Q: The target is the ribonuclease P protein component from Heliobacteriaceae: MLARHYRLRRNEDFQKVYKRGKSYGGQYVVLYRLQPRLPDIPSCRRFGFSVSSKVGKANVRNRVKRMLREICRRHGLRADDGSDIILIARSKIKGIPFRQVEQDVIKLFKRAKLGPGG

The starting antibody Fv, with heavy (HC) and light (LC) chains each numbered sequentially, is: VH: QVQLVESGGGVVRPGRSLRLSCAASGFDSDDYEMNWVRQAPGKGLEWVAYILTLVNLKYYRDSVKGRFTISRDDSKNTLYLQMNSLRTEDTAVYYCARGQGFSFSDSDGVDGMDVWGLGTTVTVSS VL: DIVMTQSPLSLSVTPGEPASISCRSSQSLVYGNGEPLLDWYLQKPGHSPQLLIYLVSKRASGVPDRFSGSGSGTEYTLKISRVEAEDVGVYYCMQNSGYPYTFGQGTKLEIK

Predicted structure:
């Protein structure tokens, strides 16, 4: 699973990313990226996860969160640029296989310049 | 065709309530920032509130905070502004405006309020 | 609140001549390494506002190329290279880099 120090957890940090970050829409996932205000000191990326009640009950939402965390562990730890990143599951994610969601997120990482080769 | 249609304006006395509606068509308002912007007679534009419905995130200007509530009905693709404890300074034309949407490609995003309704008039007077 | 100050507040222009409207913010609109979120709107007489320019310099769909925007930090400018009769109305700058979103006072453009 994604290590704790890569996790965005505080509500005020989520609010800051929603308020100031740039958003990217995928088929199943929306990505917000906020770069640090003072990017003079390298720091790790932090990932937050949001799943609306429209996706399902708590067990379904927790399963989706676990899936998104694993995708970020596999593909999101390429640089210490200090970005705060939120992945938001769209209601369309319900019942979608891991690999299809993974491909959606990989495209989002590329568009948000979070991976190698931009 | 992309369209926003406001309704629910009227003449009321101070302290009363009104609910404005904004019906969206031609797009899913869940994918956009949705705004209320008002214009008092003979004055400039004033942003009132916005909702990012995907995460139920709402912001208000300070002068309406606690009195106004923005919301959205998913089944009707309709935005609402519940206005309680109305004051004479709330008198304005109220516009619904579509703001920034999610970018679905590298070059498709518009970051401004690119679709506006015609507005609905709210008059608060004794 | 970020205060947006427009200059001039009124502008009378001969058709075919250039026009320039400035907008100053009370603080920098640059947040982190992101682009400034500065828009320009036109409200023609009797109409709803319409988007002209977003992200400082990007023209909205259908906006003629005689409109251009520029600026950085706290200083922003809308230019019309050749004013036409249809350009009459009130021009507003707006920032959405910080909450609340705020508009300038407006600049009324008239034809001589």
């Amino acid at each position: 699973m994604l290590a704790r120090h890569y996790r965005l957890r505080r509500n005020e940090d989520f609010q800051k990313v929603y308020k100031r970050g740039k958003s990217y829409g995928g088929q199943y996932v929306v990505l917000y990226r906020l770069q640090p205000r003072l990017p003079d000191i390298p720091s790790c990326r932090r990932f937050g996860f949001s799943v609306s009640s429209k996706v399902g009950k708590a067990n379904v939402r927790n399963r989706v969160k676990r899936m998104l965390r694993e995708i970020c562990r596999r593909h999101g730890l390429r640089a210490d640029d200090g970005s705060d990143i939120i992945l938001i599951a769209r209601s369309k994610i319900k019942g979608i296989p891991f690999r299809q969601v993974e491909q959606d997120v990989i495209k989002l990482f590329k568009r948000a310049k979070l991976g190698p080769g931009g | 065709q992309v369209q926003l249609v406001e309704s629910g304006g009227g003449v009321v006395r101070p302290g009363r309530s009104l609910r404005l509606s904004c019906a969206a068509s031609g797009f899913d308002s869940d994918d956009y920032e949705m705004n209320w912007v008002r214009q008092a007679p003979g004055k400039g534009l004033e942003w009132v509130a916005y909702i990012l419905t995907l995460v139920n995130l709402k912001y208000y200007r300070d002068s309406v905070k606690g009195r106004f509530t923005i919301s959205r009905d998913d089944s009707k693709n309709t935005l609402y502004l519940q206005m309680n404890s109305l004051r004479t300074e709330d008198t304005a034309v109220y516009y619904c405006a579509r703001g920034q949407g999610f970018s679905f490609s590298d070059s498709d995003g518009v970051d401004g309020m690119d679709v506006w309704g015609l507005g609905t008039t709210v008059t608060v007077s004794s | 609140d970020i205060v947006m100050t427009q200059s001039p507040l009124s502008l009378s222009v001969t058709p075919g001549e250039p026009a320039s409207i400035s907008c100053r913010s009370s603080q920098s609109l640059v947040y982190g390494n992101g682009e400034p979120l500065l828009d320009w709107y036109l409200q023609k007489p009797g109409h709803s506002p319409q988007l002209l320019i977003y992200l400082v310099s990007k023209r909205a769909s259908g906006v003629p190329d005689r409109f251009s925007g520029s600026g950085s930090g706290t200083e922003y400018t809308l230019k019309i290279s050749r004013v036409e009769a249809e350009d009459v109305g009130v021009y507003y700058c707006m920032q959405n880099s910080g909450y609340p979103y705020t508009f300038g006072q407006g600049t009324k453009l008239e034809i001589k």

A: All structures and binding effects here are computed predictions that no experiment has tested.

Q: What does the first step, HC S103→T with LC Y99→E, do?

A: HC S103 makes backbone hydrogen bonds with target G25 and R111, while LC Y99 rests against target K19. Predicted affinity falls. No reliable binding arrangement emerges, so crowding by the branched threonine and loss of the tyrosine ring are only possible causes.

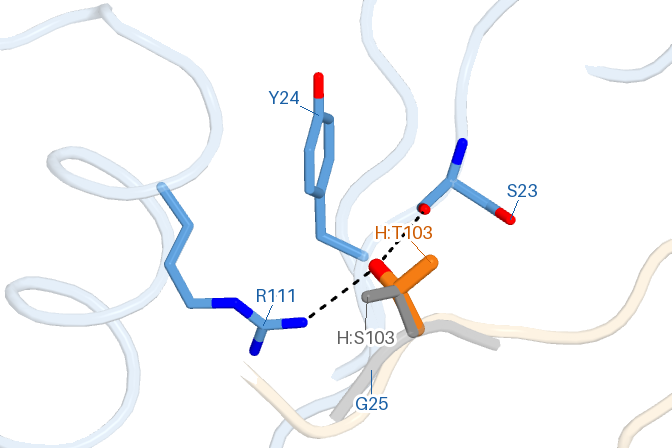
HC S103→T near target S23, G25 and R111, with the old side chain gray, the new one orange and target residues blue. Only one of the repeated predictions is pictured each time, with dashes for its possible hydrogen bonds; the description keeps to bonds found in a majority of the models.

Q: What about HC F104→E alone?

A: HC F104 lies against target G25. The variant is less likely to bind, by the model, and cannot be placed with confidence. Glycine leaves the backbone exposed, and a flat ring probably covers it better than a carboxylate does.

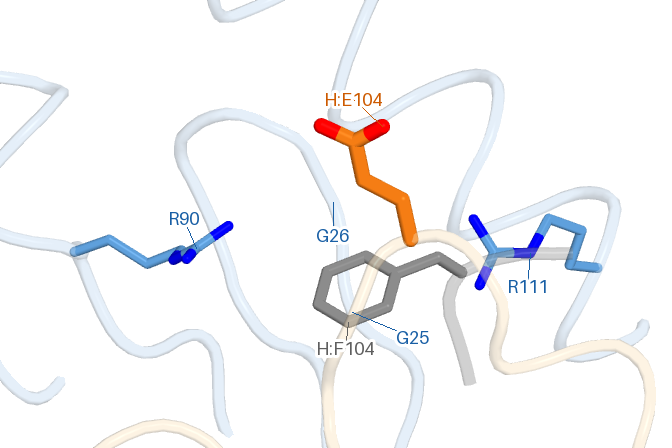
HC F104→E, overlaid on the parent's pose, near target G25, G26, R90 and R111.

Q: And HC D30→F, HC L54→N and LC G32→K?

A: HC D30 forms a salt bridge with target K54, HC L54 nestles against target V30 and I88, and LC G32 grazes target P36 and R37. This combination is inferior by the score. Its contacts are uncertain, but removing a charge pair and making a hydrophobic contact polar could both hurt.

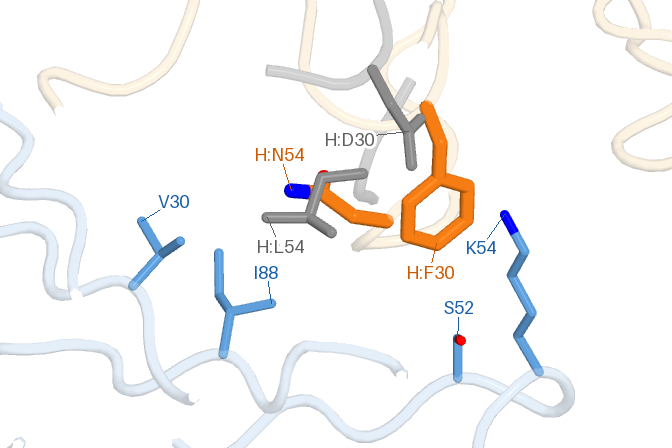
HC L54→N and D30→F near target V30, K54 and I88.

Q: How do HC L57→R, G101→L and S105→N fare?

A: HC L57 leans on target Y18, while HC G101 and S105 brush target S23 and R111, respectively. Predicted affinity falls, with no dependable structure to explain it. Arginine may suit this basic target poorly, or leucine may crowd the CDR-H3 loop.

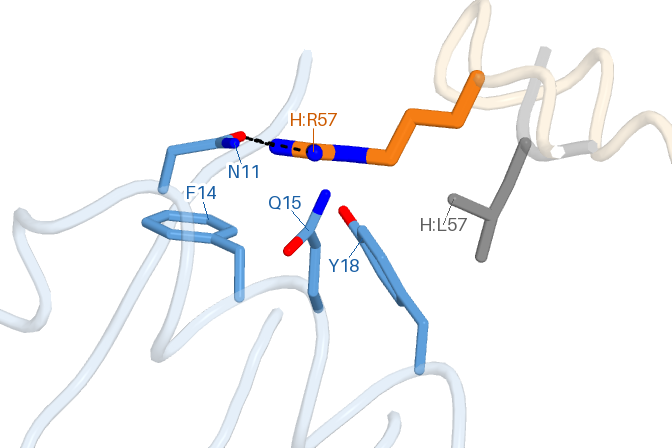
HC L57→R near target F14, Q15 and Y18.

Q: What happens with HC L54→F, LC Y31→R and LC G32→F?

A: HC L54 contacts target V30 and I88, LC Y31 sits against target R20 and L34, and LC G32 skims target P36 and R37. By the model, binding becomes less likely. The placement is unresolved, though trading a ring for a positive charge beside target R20 could be costly.

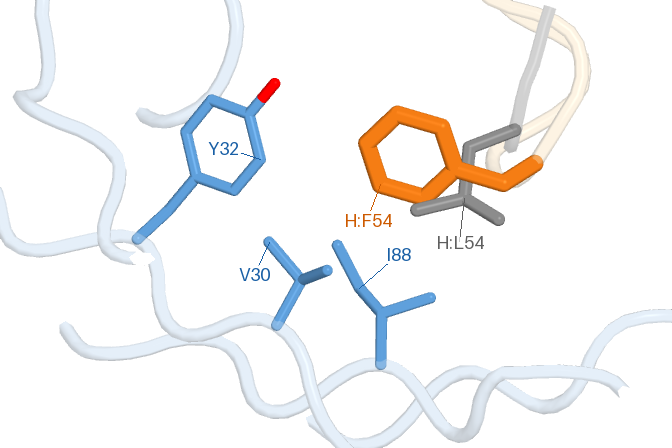
HC L54→F near target V30, Y32 and I88.

Q: And HC L54→W with HC Q100→L and S105→D?

A: HC L54 covers target V30 and I88, HC Q100 has no stable contact, and HC S105 just reaches target R111. The result is inferior by the score and lacks a trustworthy pose. Tryptophan may be too bulky, but its effect is not isolated. The starting design remains the parent sequence.

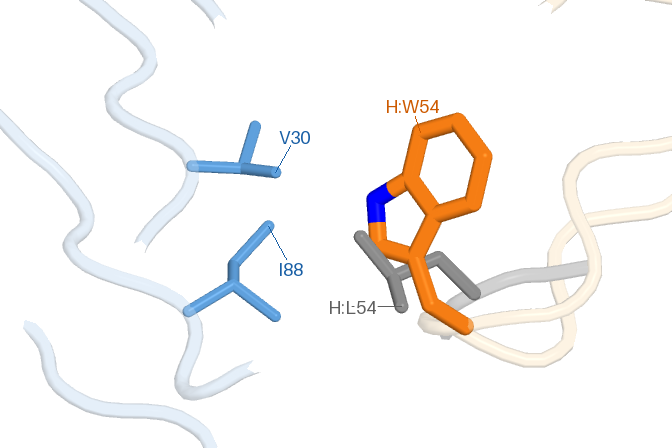
HC L54→W near target V30 and I88.

Q: What comes of HC F102→V with HC G109→Q?

A: HC F102 presses against target S23, V30 and Y32, and HC G109 has no consistent partner. Predicted affinity rises, and both mutations enter the parent sequence. HC V102 touches target S23, Y24 and V30, while HC Q109 lightly meets target S23. A smaller hydrophobic side chain may seat the loop better along this strand, though either mutation could be responsible.

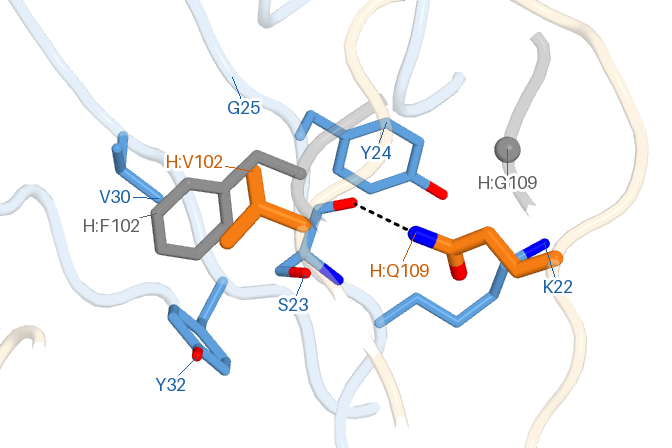
HC F102→V and G109→Q near target S23, Y24, V30 and Y32.

Q: What does HC Q100→K do on its own?

A: HC Q100 makes no lasting contact with the target. Predicted affinity rises sharply, and the mutation is kept. The lysine hydrogen-bonds to the backbone of target Y18, K19 and G21, where a helix ends. Exposed carbonyl oxygens at a helix's C-terminal end welcome a positive group, which probably explains why lysine suits this spot on an otherwise basic surface.

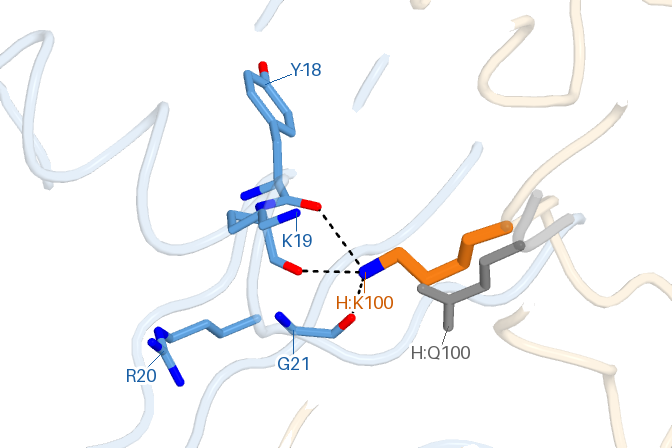
HC Q100→K near target Y18, K19, R20 and G21.

Q: How about HC V102→F, HC S103→T and LC Y99→F?

A: HC V102 contacts target S23, Y24 and V30, HC S103 has backbone bonds with target G25 and R111, and LC Y99 lies along target K19. The variant is inferior by the score and is dropped.

HC F102 meets target S23, G25 and V30 and makes a backbone bond to target R90, and LC F99 still touches target K19. However, HC T103 only grazes the target, and the hydrogen bonds from LC N96 and S97 to target K19 and R20 disappear. These losses plausibly outweigh the new bond.

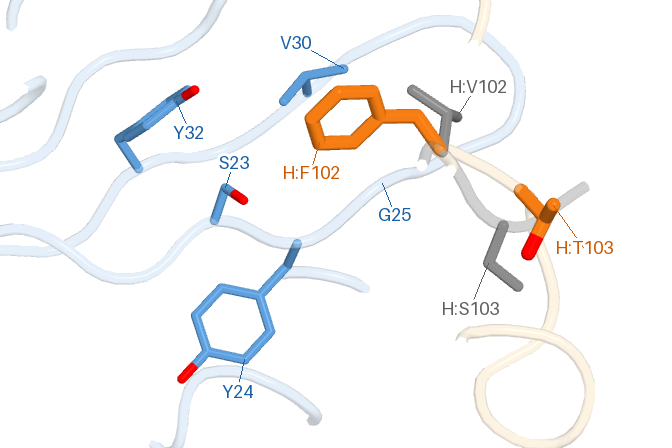
HC V102→F and S103→T near target S23, G25 and V30, with the parent overlaid on the new pose.

Q: What follows from HC G101→D and LC N33→Y?

A: HC G101 now makes a backbone hydrogen bond to target S23, and LC N33 rests on target P39. This design is far less likely to bind, by the model, so the parent sequence stands. No clear pose emerges; the loop may need glycine's small size or flexibility, although the tyrosine could also be at fault.

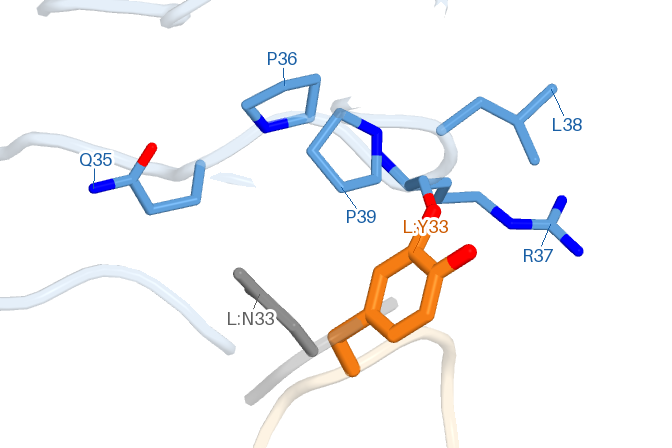
LC N33→Y near target P36, R37 and P39.

Q: And HC D30→E, HC S103→D and LC G34→L?

A: In this parent, HC D30 scarcely reaches target K54, HC S103 bonds with target G25 and R111, and LC G34 has no regular contact. The variant is superior by the score and becomes the parent sequence.

HC E30 forms a salt bridge with target K54, HC D103 preserves the backbone bonds, and LC L34 and L37 settle against target R20 and K19, respectively. Glutamate's longer reach and the added packing may outweigh the contacts lost between HC V102 and target Y24 and between HC S105 and target R111.

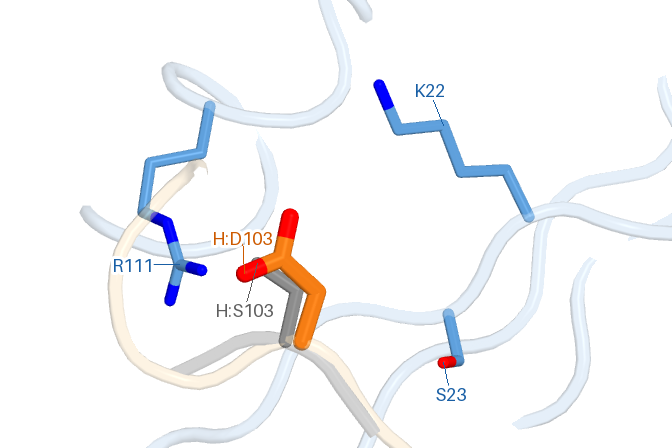
HC S103→D near target K22, S23 and R111.

Q: What is the effect of HC L52→K, HC G101→N and LC Y101→N?

A: HC L52 and G101 lightly touch target Y32 and S23, respectively, and LC Y101 hydrogen-bonds to target K19. Predicted affinity falls steeply, and nothing is carried forward.

HC K52 bonds to the backbone of target Y18, HC N101 brushes target S23, and LC N101 keeps the bond to target K19. HC V102 and D103 gain polar contacts, but HC E30 loses its salt bridge, HC L54 leaves target I88, and HC V102 leaves target V30. The interface seems to shift at the expense of hydrophobic packing.

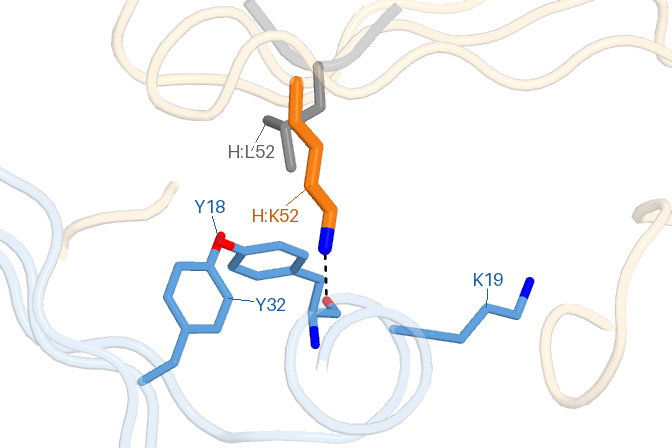
HC L52→K near target Y18, K19 and Y32.

Q: Where do HC D111→Y, LC V30→D and LC Y101→L lead?

A: Of the old residues, only LC Y101 has a steady contact, its hydrogen bond to target K19. Binding is more likely, by the model, and all three join the parent sequence.

HC Y111 hydrogen-bonds to the backbone of target G21, LC D30 finds no stable partner, and LC L101 just skims target K19. HC Q109 gains a bond to the backbone of target S23, and LC N96 gains one to target K19. Together these may more than replace the lost bond.

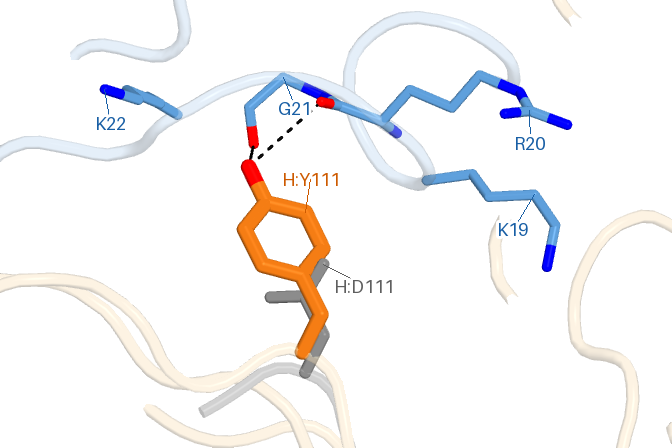
HC D111→Y near target K19, R20, G21 and K22.

Q: What about HC K100→Q, G101→N and F104→L?

A: HC K100 bonds to the backbone of target Y18, K19 and G21, HC G101 has a backbone bond to target S23, and HC F104 covers target G25 and R90. By the score this step is far inferior, and it is discarded.

HC Q100 has no steady partner, HC N101 only grazes target S23, and HC L104 moves to target K22 and S23. Some contacts appear elsewhere, but HC D103 loses its backbone bonds. Removing the lysine probably matters, given its earlier effect alone, though the other mutations may contribute.

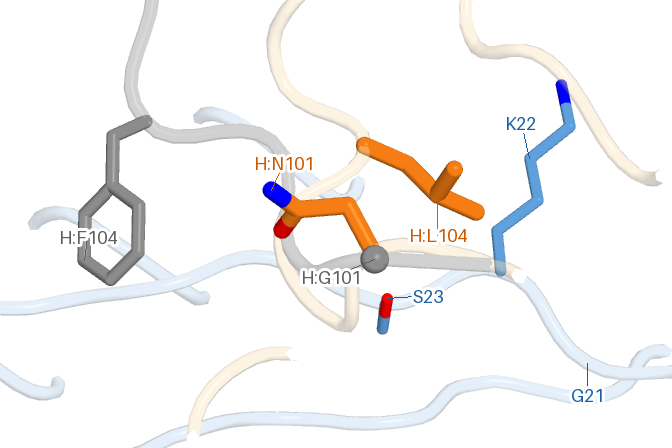
HC F104→L and G101→N near target G21, K22 and S23, with the parent overlaid on the new pose.

Q: And HC D103→S, HC F104→Y and LC N96→D?

A: HC D103 has backbone bonds with target G25 and R111, HC F104 lies on target G25 and R90, and LC N96 hydrogen-bonds to target K19. Predicted affinity is essentially unchanged, so the parent sequence stays.

HC S103 retains the backbone bonds, HC Y104 stays on target G25 and hydrogen-bonds to target R90, and LC D96 forms a salt bridge with target K19. Such gains may be offset as HC K100 loses its bond to target G21 and HC D106 its packing against target R111.

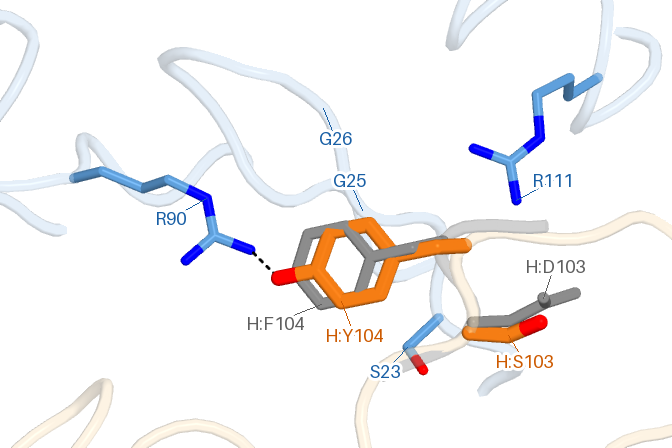
HC D103→S and F104→Y near target S23, G25, R90 and R111.

Q: Which design is best overall?

A: It carries HC D30→E, Q100→K, F102→V, S103→D, G109→Q and D111→Y, plus LC V30→D, G34→L and Y101→L. Its predicted affinity is far above the starting design's, and its interface is modelled with confidence: VH: QVQLVESGGGVVRPGRSLRLSCAASGFDSEDYEMNWVRQAPGKGLEWVAYILTLVNLKYYRDSVKGRFTISRDDSKNTLYLQMNSLRTEDTAVYYCARGKGVDFSDSDQVYGMDVWGLGTTVTVSS VL: DIVMTQSPLSLSVTPGEPASISCRSSQSLDYGNLEPLLDWYLQKPGHSPQLLIYLVSKRASGVPDRFSGSGSGTEYTLKISRVEAEDVGVYYCMQNSGYPLTFGQGTKLEIK

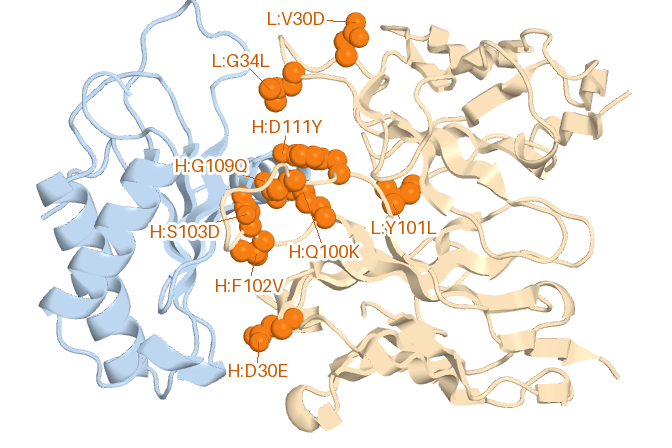
The final complex, with the target pale blue, the binder pale orange and side chains that differ from the start as orange spheres.

Q: What does this target want from a binder?

A: Most clearly, the predictions favor lysine at HC 100, reaching the backbone of target Y18, K19 and G21. They also favor a CDR-H3 that follows the adjacent strand, with glycine at HC 101, valine at 102, serine or aspartate at 103 and an aromatic ring at 104, supported by hydrogen bonds from HC Q109 and Y111.

Around that loop, hydrophobic HC L54 and V55 cover target Y18, V30 and I88. Acidic HC E30 and D74 pair with target K54, and HC D106 with target R111, while LC Y31, L37, N96, S97 and Y99 hold target K19 and R20.

The predictions disfavor glutamate at HC 104. Replacing HC L54 or G101, or putting threonine at HC 103, also looks unfavorable, though those mutations always come with others, leaving their individual effects uncertain.